The target is an HTH hxlR-type domain-containing protein from Actinomycetes. Its site is a largely helical surface where hydrophobic side chains lie among charged residues and short loops.

Target sequence: MTRSRAQDPNVCGVTAAIAVIDGKWKTILLWLLESSPHRPGELRRRLPGLTEKVLTQTLREMETDGLVHREVHDVRPLKTVYSLTAFGRELSEALAPVSDWGHRCLEKLAESQPVS

The starting design, a 93-residue minibinder, meets it with two helices: GEEEEREEAIRAILEEAAAVADFIEEEAKRKLARAKRRARRVRRRGLRRAGGDEEETREVEREARRAIRHQKRMDPMPLVFYALKTLAELRAQ

Co-folded model of the target and the binder:
Amino acid sequence: MTRSRAQDPNVCGVTAAIAVIDGKWKTILLWLLESSPHRPGELRRRLPGLTEKVLTQTLREMETDGLVHREVHDVRPLKTVYSLTAFGRELSEALAPVSDWGHRCLEKLAESQPVS
Amino acid sequence: GEEEEREEAIRAILEEAAAVADFIEEEAKRKLARAKRRARRVRRRGLRRAGGDEEETREVEREARRAIRHQKRMDPMPLVFYALKTLAELRAQ
């Protein structure tokens, strides 16, 4: 048994949301695409450690989950651009309070360290 | 040995995490600067439409401040989640 899908009627909403952002690049990609559409080559060049293979797979997963929209412009050479869907933007907004809470957790941990 | 391999894996994970964190921090500065420029433009247009009405002017100023606060809230979003994924990788070592 590996993992639950979002369409399982017994999966709570939090578990479904965590499954959708699985992997280490999806929240970063959401965050970048919130600002503007991006070409894949641009994303690959800007993110340390991100290979073309991992980026392609990650964007495909995000497209399947309805978070990003892939547009192909019929120009020479062919130009592919990714942008955030309305649904992806909703997810990005929903993650902000979780991030706020996490920041406070990191501050609590720093307070418990022996720092003079 | 196995301990040396574990230590090398941990080091590589931390080096990548540091580079990604640096990227996120630098990009957050850029995103905030863009948000401030947008807020100034929207504010200027709103003030022209308000035409000196004090209540409408106050609302325009509040809205501009809200937009900047929103961007500041969104800027650290990926750091926490990236950190959690990094911790998971480290525990697997």

All structures and binding outcomes here are computed, not measured. Each variant is made from the template, the best design so far. Target residues are marked as such; all others are the binder's.

## Variant 1

Q: Would p.Arg73Tyr + p.Val80Ile bind better or worse than the template?

A: Far worse, by prediction. On helix 2, Arg73 forms a salt bridge with target Asp100, and Val80 rests against target Ser99 and Gly102. Tyrosine removes the charge and isoleucine adds bulk, but without a reliable model of the complex, neither can be singled out.

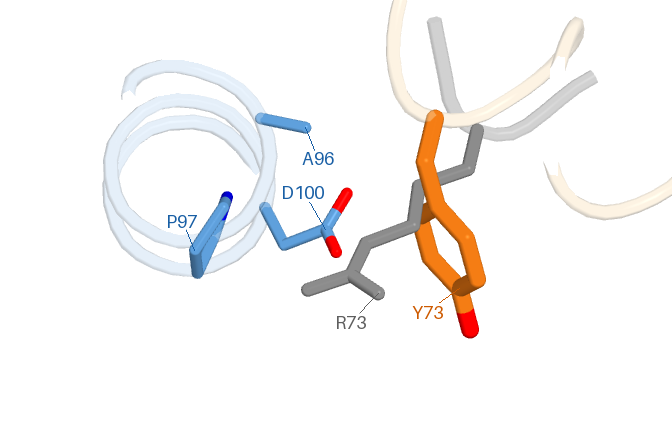
p.Arg73Tyr overlaid on the template's pose near target Ala96 and Asp100, with the old side chain gray, the new one orange and target residues blue. The close-ups each come from a single predicted structure, whose polar contacts are dashed; some don't hold up in repeat predictions, and the text doesn't count them.

## Variant 2

Q: Does p.Lys31Val + p.Met74Tyr + p.Val80Asn strengthen the binder's hold?

A: No, predicted binding gets much weaker. Valine cannot reproduce Lys31's hydrogen bonds to target Trp31 and Ser35 or its salt bridge with target Glu34. Flexible Met74, against target Ser92 and Glu93, becomes a bulky ring, while position 80 turns polar. The new contacts are uncertain.

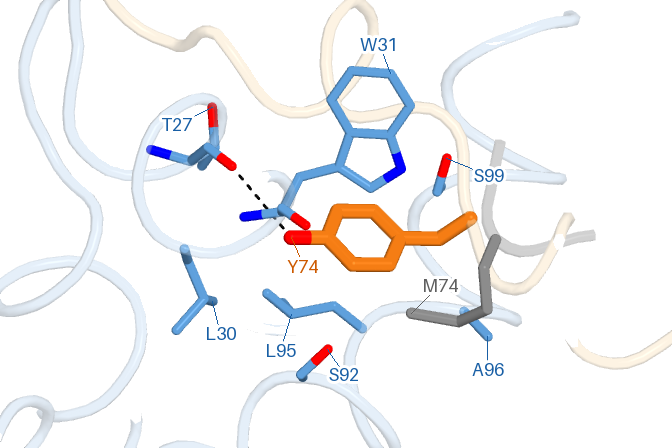
p.Met74Tyr near target Trp31, Ser92 and Ala96.

## Variant 3

Q: In which direction does p.Glu27Asp + p.Phe81Val + p.Lys85Gln push binding?

A: Sharply downward in the prediction, with no dependable placement. Phe81 nestles among target Ile21, Thr27, Leu95 and Val98, a space valine probably underfills. The other edits shorten the acid paired with target Arg46 and remove a charge beside target Gly23 and Lys24.

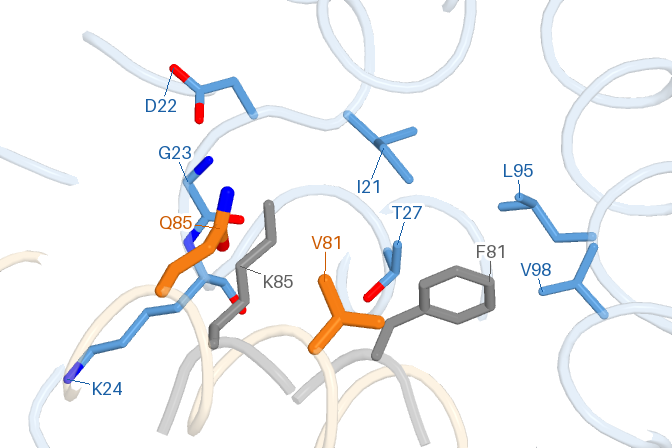
p.Lys85Gln + p.Phe81Val overlaid on the template's pose near target Ile21, Gly23 and Leu95.

## Variant 4

Q: Does p.Glu27Asp + p.Met74Thr retain less affinity than the template?

A: Yes, it is predicted to retain far less. Both side chains shorten, so aspartate may not reach target Arg46, and threonine may lose methionine's packing against target Ser92 and Glu93. The model is too uncertain to confirm either.

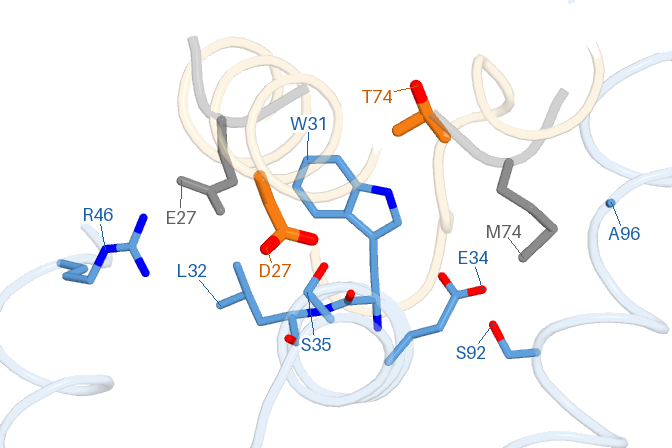
p.Met74Thr + p.Glu27Asp overlaid on the template's pose near target Trp31, Arg46 and Ser92.

## Variant 5

Q: Does p.Glu27Gln + p.Arg30Ala + p.Met77Ser leave binding intact?

A: No, it severely impairs modelled binding, leaving no trustworthy arrangement. Removing Arg30 should ease repulsion from target Arg46, but Glu27's salt bridge to that residue goes too. Serine also offers little to replace Met77's packing against target Trp31, Leu95 and Ser99.

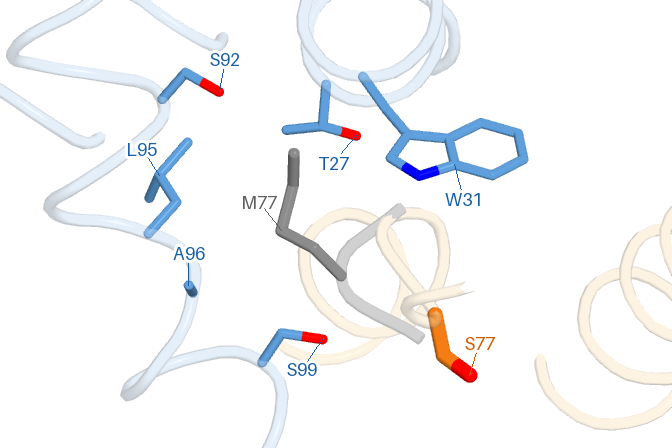
p.Met77Ser near target Trp31, Leu95 and Ser99.

## Variant 6

Q: Does p.Glu63Asp + p.Ala83Leu + p.Lys85His still hold the target as well?

A: Yes, and it is predicted to hold even better. His85 keeps lysine's packing against target Gly23 and Lys24 and adds a hydrogen bond to that glycine's backbone. A mostly neutral ring may suit this loop. Positions 63 and 83 make no consistent contact before or after, though they could contribute. All three edits enter the template.

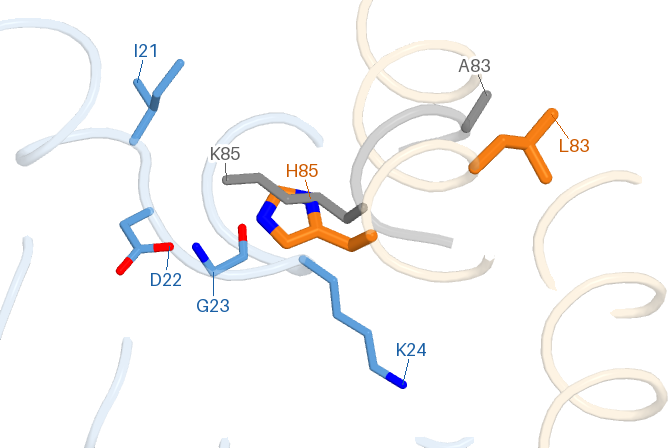
p.Lys85His + p.Ala83Leu with target Asp22, Gly23 and Lys24.

## Variant 7

Q: Would p.Ile24Leu + p.Asp75Asn bind better or worse than the template?

A: Better, according to the prediction. Leu24 lies against target Ile28 and Trp31 as isoleucine does, and position 75 still only grazes that tryptophan. Elsewhere, Arg73 picks up contact with target Ala96. These small shifts do not clearly explain the gain. Both edits carry forward.

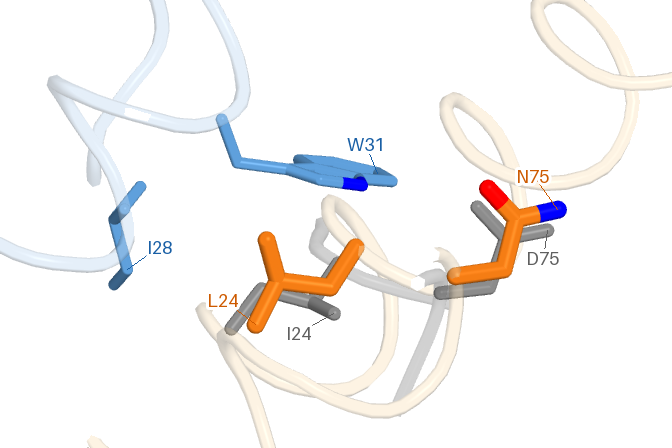
p.Ile24Leu + p.Asp75Asn near target Ile28 and Trp31.

## Variant 8

Q: Does p.Glu16Lys + p.Lys31Val + p.Val80Asp tighten the binder's grip?

A: No, computed binding weakens greatly, and the binder's position is unresolved. Glu16's salt bridge with target Lys24 gives way to likely repulsion. Lys31's hydrogen-bonding amine disappears, and Asp80 brings a charge where valine meets target Gly102.

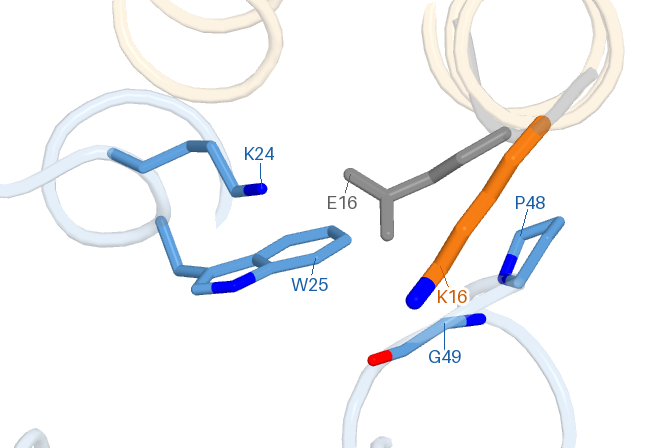
p.Glu16Lys overlaid on the template's pose near target Lys24, Trp25 and Gly49.

## Variant 9

Q: Which way does p.Leu24Glu + p.Glu27Ala + p.Pro76Ala move binding?

A: Steeply downward, as modelled. Position 24 loses target Ile28, suggesting that an acid suits this hydrophobic patch poorly. Ala27 keeps target Trp31 but loses target Leu32 and the bridge to target Arg46. Position 76 remains marginal.

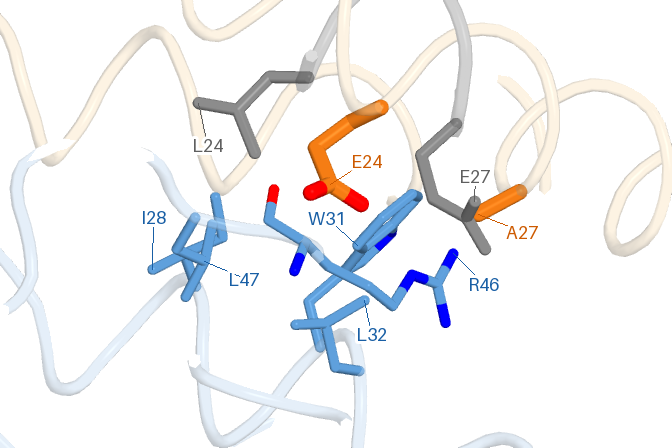
p.Glu27Ala + p.Leu24Glu near target Ile28, Trp31 and Arg46.

## Variant 10

Q: Does p.His70Pro + p.His85Met keep less affinity than the template?

A: Yes, its expected affinity is much lower, with no convincing complex. Methionine cannot donate histidine's hydrogen bond to the backbone of target Gly23. His70 only brushes target Glu34 and Glu93, but proline there may distort helix 2.

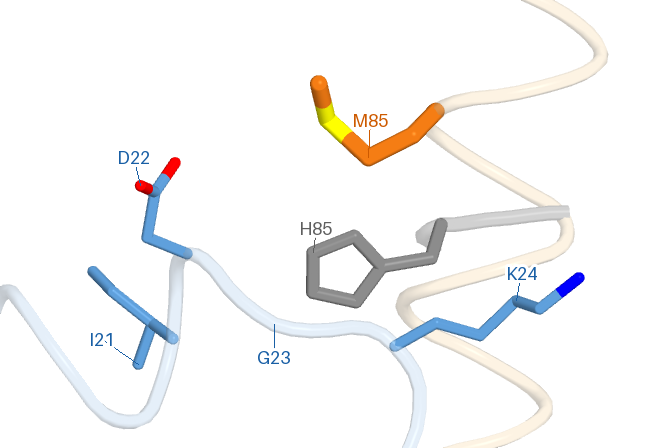
p.His85Met overlaid on the template's pose near target Asp22, Gly23 and Lys24.

## Variant 11

Q: Does p.Glu16Gly + p.Leu24Gln + p.Glu27Gln preserve binding?

A: No, predicted binding suffers badly. The acids pairing with target Lys24 and Arg46 both vanish, and a polar amide replaces leucine beside target Ile28 and Trp31. Glycine may also loosen helix 1, though no reliable structure emerges.

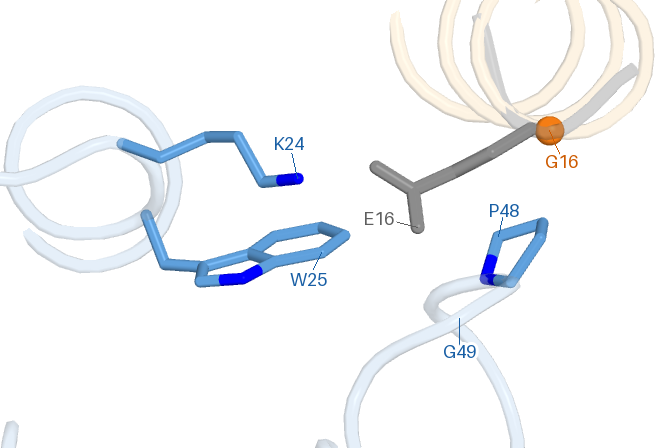
p.Glu16Gly overlaid on the template's pose near target Lys24, Trp25 and Gly49.

## Variant 12

Q: Does p.Lys31His + p.Arg73Tyr + p.Met74Ile hold on as well as before?

A: No, it is predicted to hold far less well, and its placement is doubtful. Histidine may be too short for lysine's bonds to target Trp31 and Ser35. Tyrosine cannot form the salt bridge with target Asp100, and branched isoleucine may fit poorly against target Ser92 and Ala96.

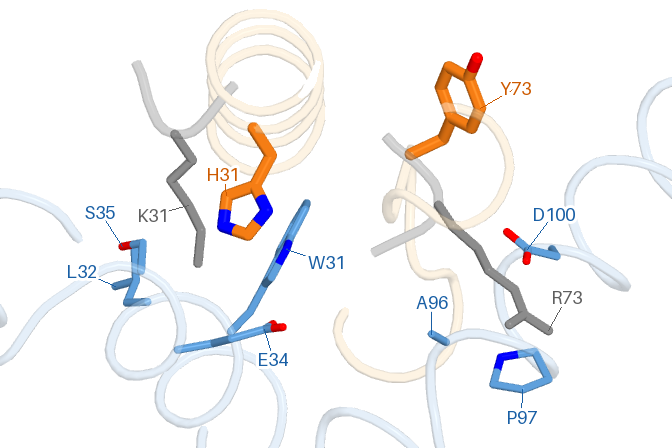
p.Lys31His + p.Arg73Tyr near target Trp31, Ser35 and Asp100.

## Variant 13

Q: Would p.Phe23Asn + p.Arg34Ser + p.Glu89Gln bind better or worse?

A: Much worse than the template, by computation. Phe23 covers target Leu32, Arg46 and Leu47. Asparagine instead touches target Pro48 and hydrogen-bonds to the backbone of target Arg46, probably a poor trade. Position 89 also loses its salt bridge with target Lys24, and position 34 its faint contact with target Ser35.

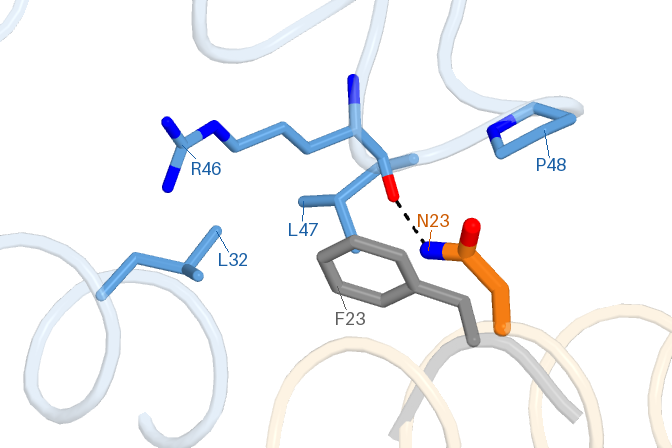
p.Phe23Asn near target Leu32, Arg46 and Pro48.

## Variant 14

Q: Does p.Glu16Val + p.Lys31Phe + p.Arg73Glu strengthen binding?

A: No, modelled binding is far weaker, with no settled geometry. Valine cannot pair with target Lys24, and phenylalanine cannot supply lysine's bonds to target Trp31 and Ser35. Glu73 would probably repel target Asp100, which arginine attracts.

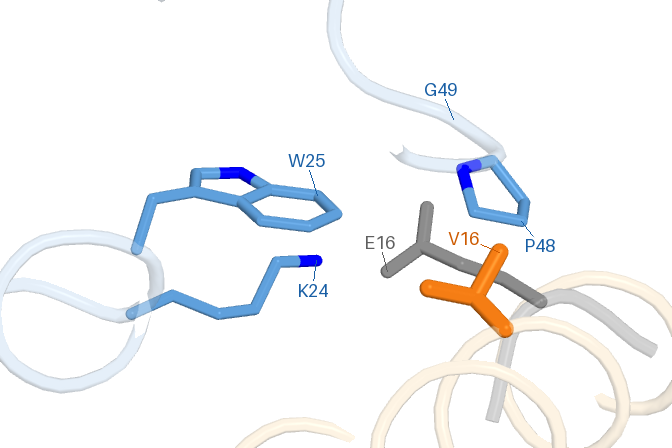
p.Glu16Val overlaid on the template's pose near target Lys24, Trp25 and Gly49.

## Variant 15

Q: In which direction does p.Phe23Met + p.Leu24Phe + p.Arg34Tyr shift binding?

A: Far downward, the prediction says. Met23 trades target Leu32 for target Pro48, Phe24 trades target Trp31 for target Leu47, and Tyr34 finds no lasting partner. Positions 23 and 24 stay hydrophobic, so shape probably matters too.

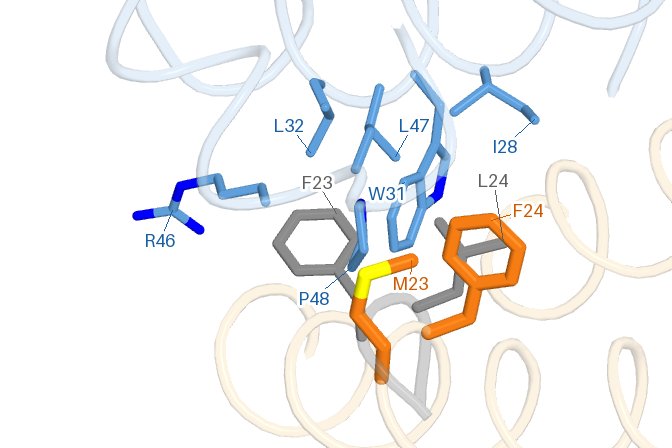
p.Phe23Met + p.Leu24Phe near target Trp31, Leu32 and Leu47.

## Variant 16

Q: Does p.Ile10Glu + p.Pro76Val + p.Tyr82Trp retain less affinity than the template?

A: No, it is predicted to have more. Val76 presses against target His103, which proline only skims. Trp82 offers a larger ring to tyrosine's partners, target Lys24, Trp25 and Ile28, while position 10 stays off the interface. Elsewhere, Asn75 gains a hydrogen bond to target Trp31 and Leu84 reaches target Leu106, though Glu16 and Met77 lose some packing. Helix 2 may be better seated. All three edits join the template.

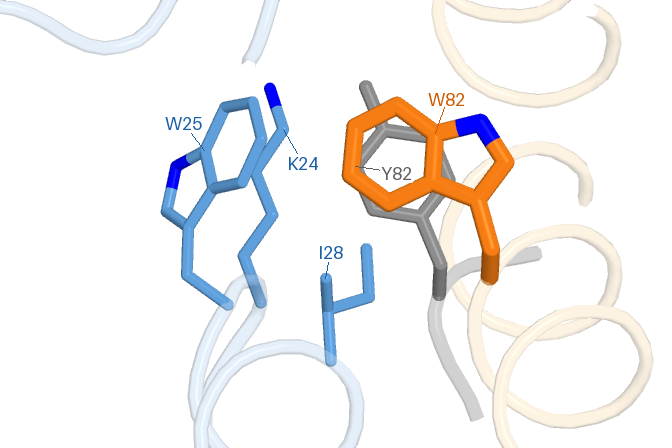
p.Tyr82Trp near target Lys24, Trp25 and Ile28.

## Variant 17

Q: Does p.Ala19Trp + p.Val80Leu + p.Phe81Gln leave binding intact?

A: No, it greatly impairs predicted binding. Trp19 broadens contact around target Pro48, and Leu80 exchanges target His103 for target Leu106. Gln81 hydrogen-bonds to target Ile21, Gly23 and Thr27 but loses target Leu95 and Val98. The new bonds may not repay the lost hydrophobic packing.

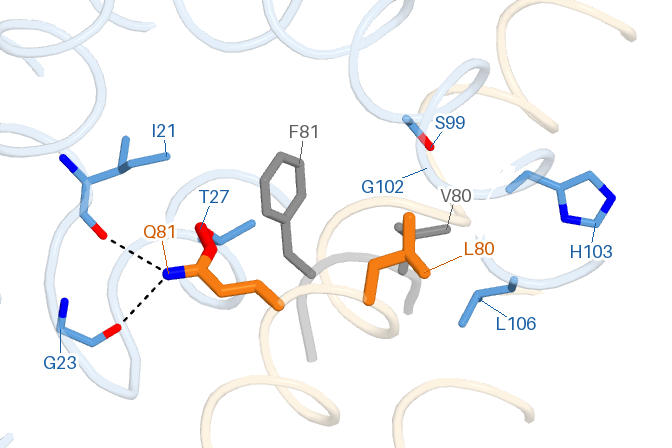
p.Phe81Gln + p.Val80Leu near target Ile21, Thr27 and Leu106.

## What the predictions favor

The best design is variant 16, which includes the edits of variants 6 and 7 and is predicted to bind far better than the start.

Final sequence: GEEEEREEAERAILEEAAAVADFLEEEAKRKLARAKRRARRVRRRGLRRAGGDEEETREVERDARRAIRHQKRMNVMPLVFWLLHTLAELRAQ

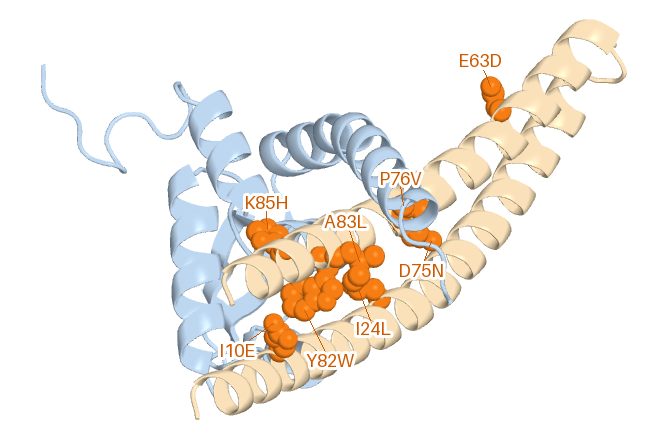
The final complex, with the target pale blue, the binder pale orange and side chains that differ from the start as orange spheres.

Because edits always come in groups, preferences at single positions are inferences. The predictions favor a shape-matched hydrophobic center: aromatic Phe23 against target Leu32 and Leu47, aliphatic Leu24 against target Ile28 and Trp31, and large rings at 81 and 82. Methionines at 74 and 77 and compact valines at 76 and 80 extend the packing.

Around it, they favor acids at 16 and 89 for target Lys24, Glu27 for target Arg46, and Arg73 for target Asp100, with Lys31, Asn75 and His85 supplying hydrogen bonds. They disfavor removing or reversing the paired charges, shortening Glu27, placing proline at 70, and putting polar side chains at 23, 24, 80 or 81, even where new hydrogen bonds form.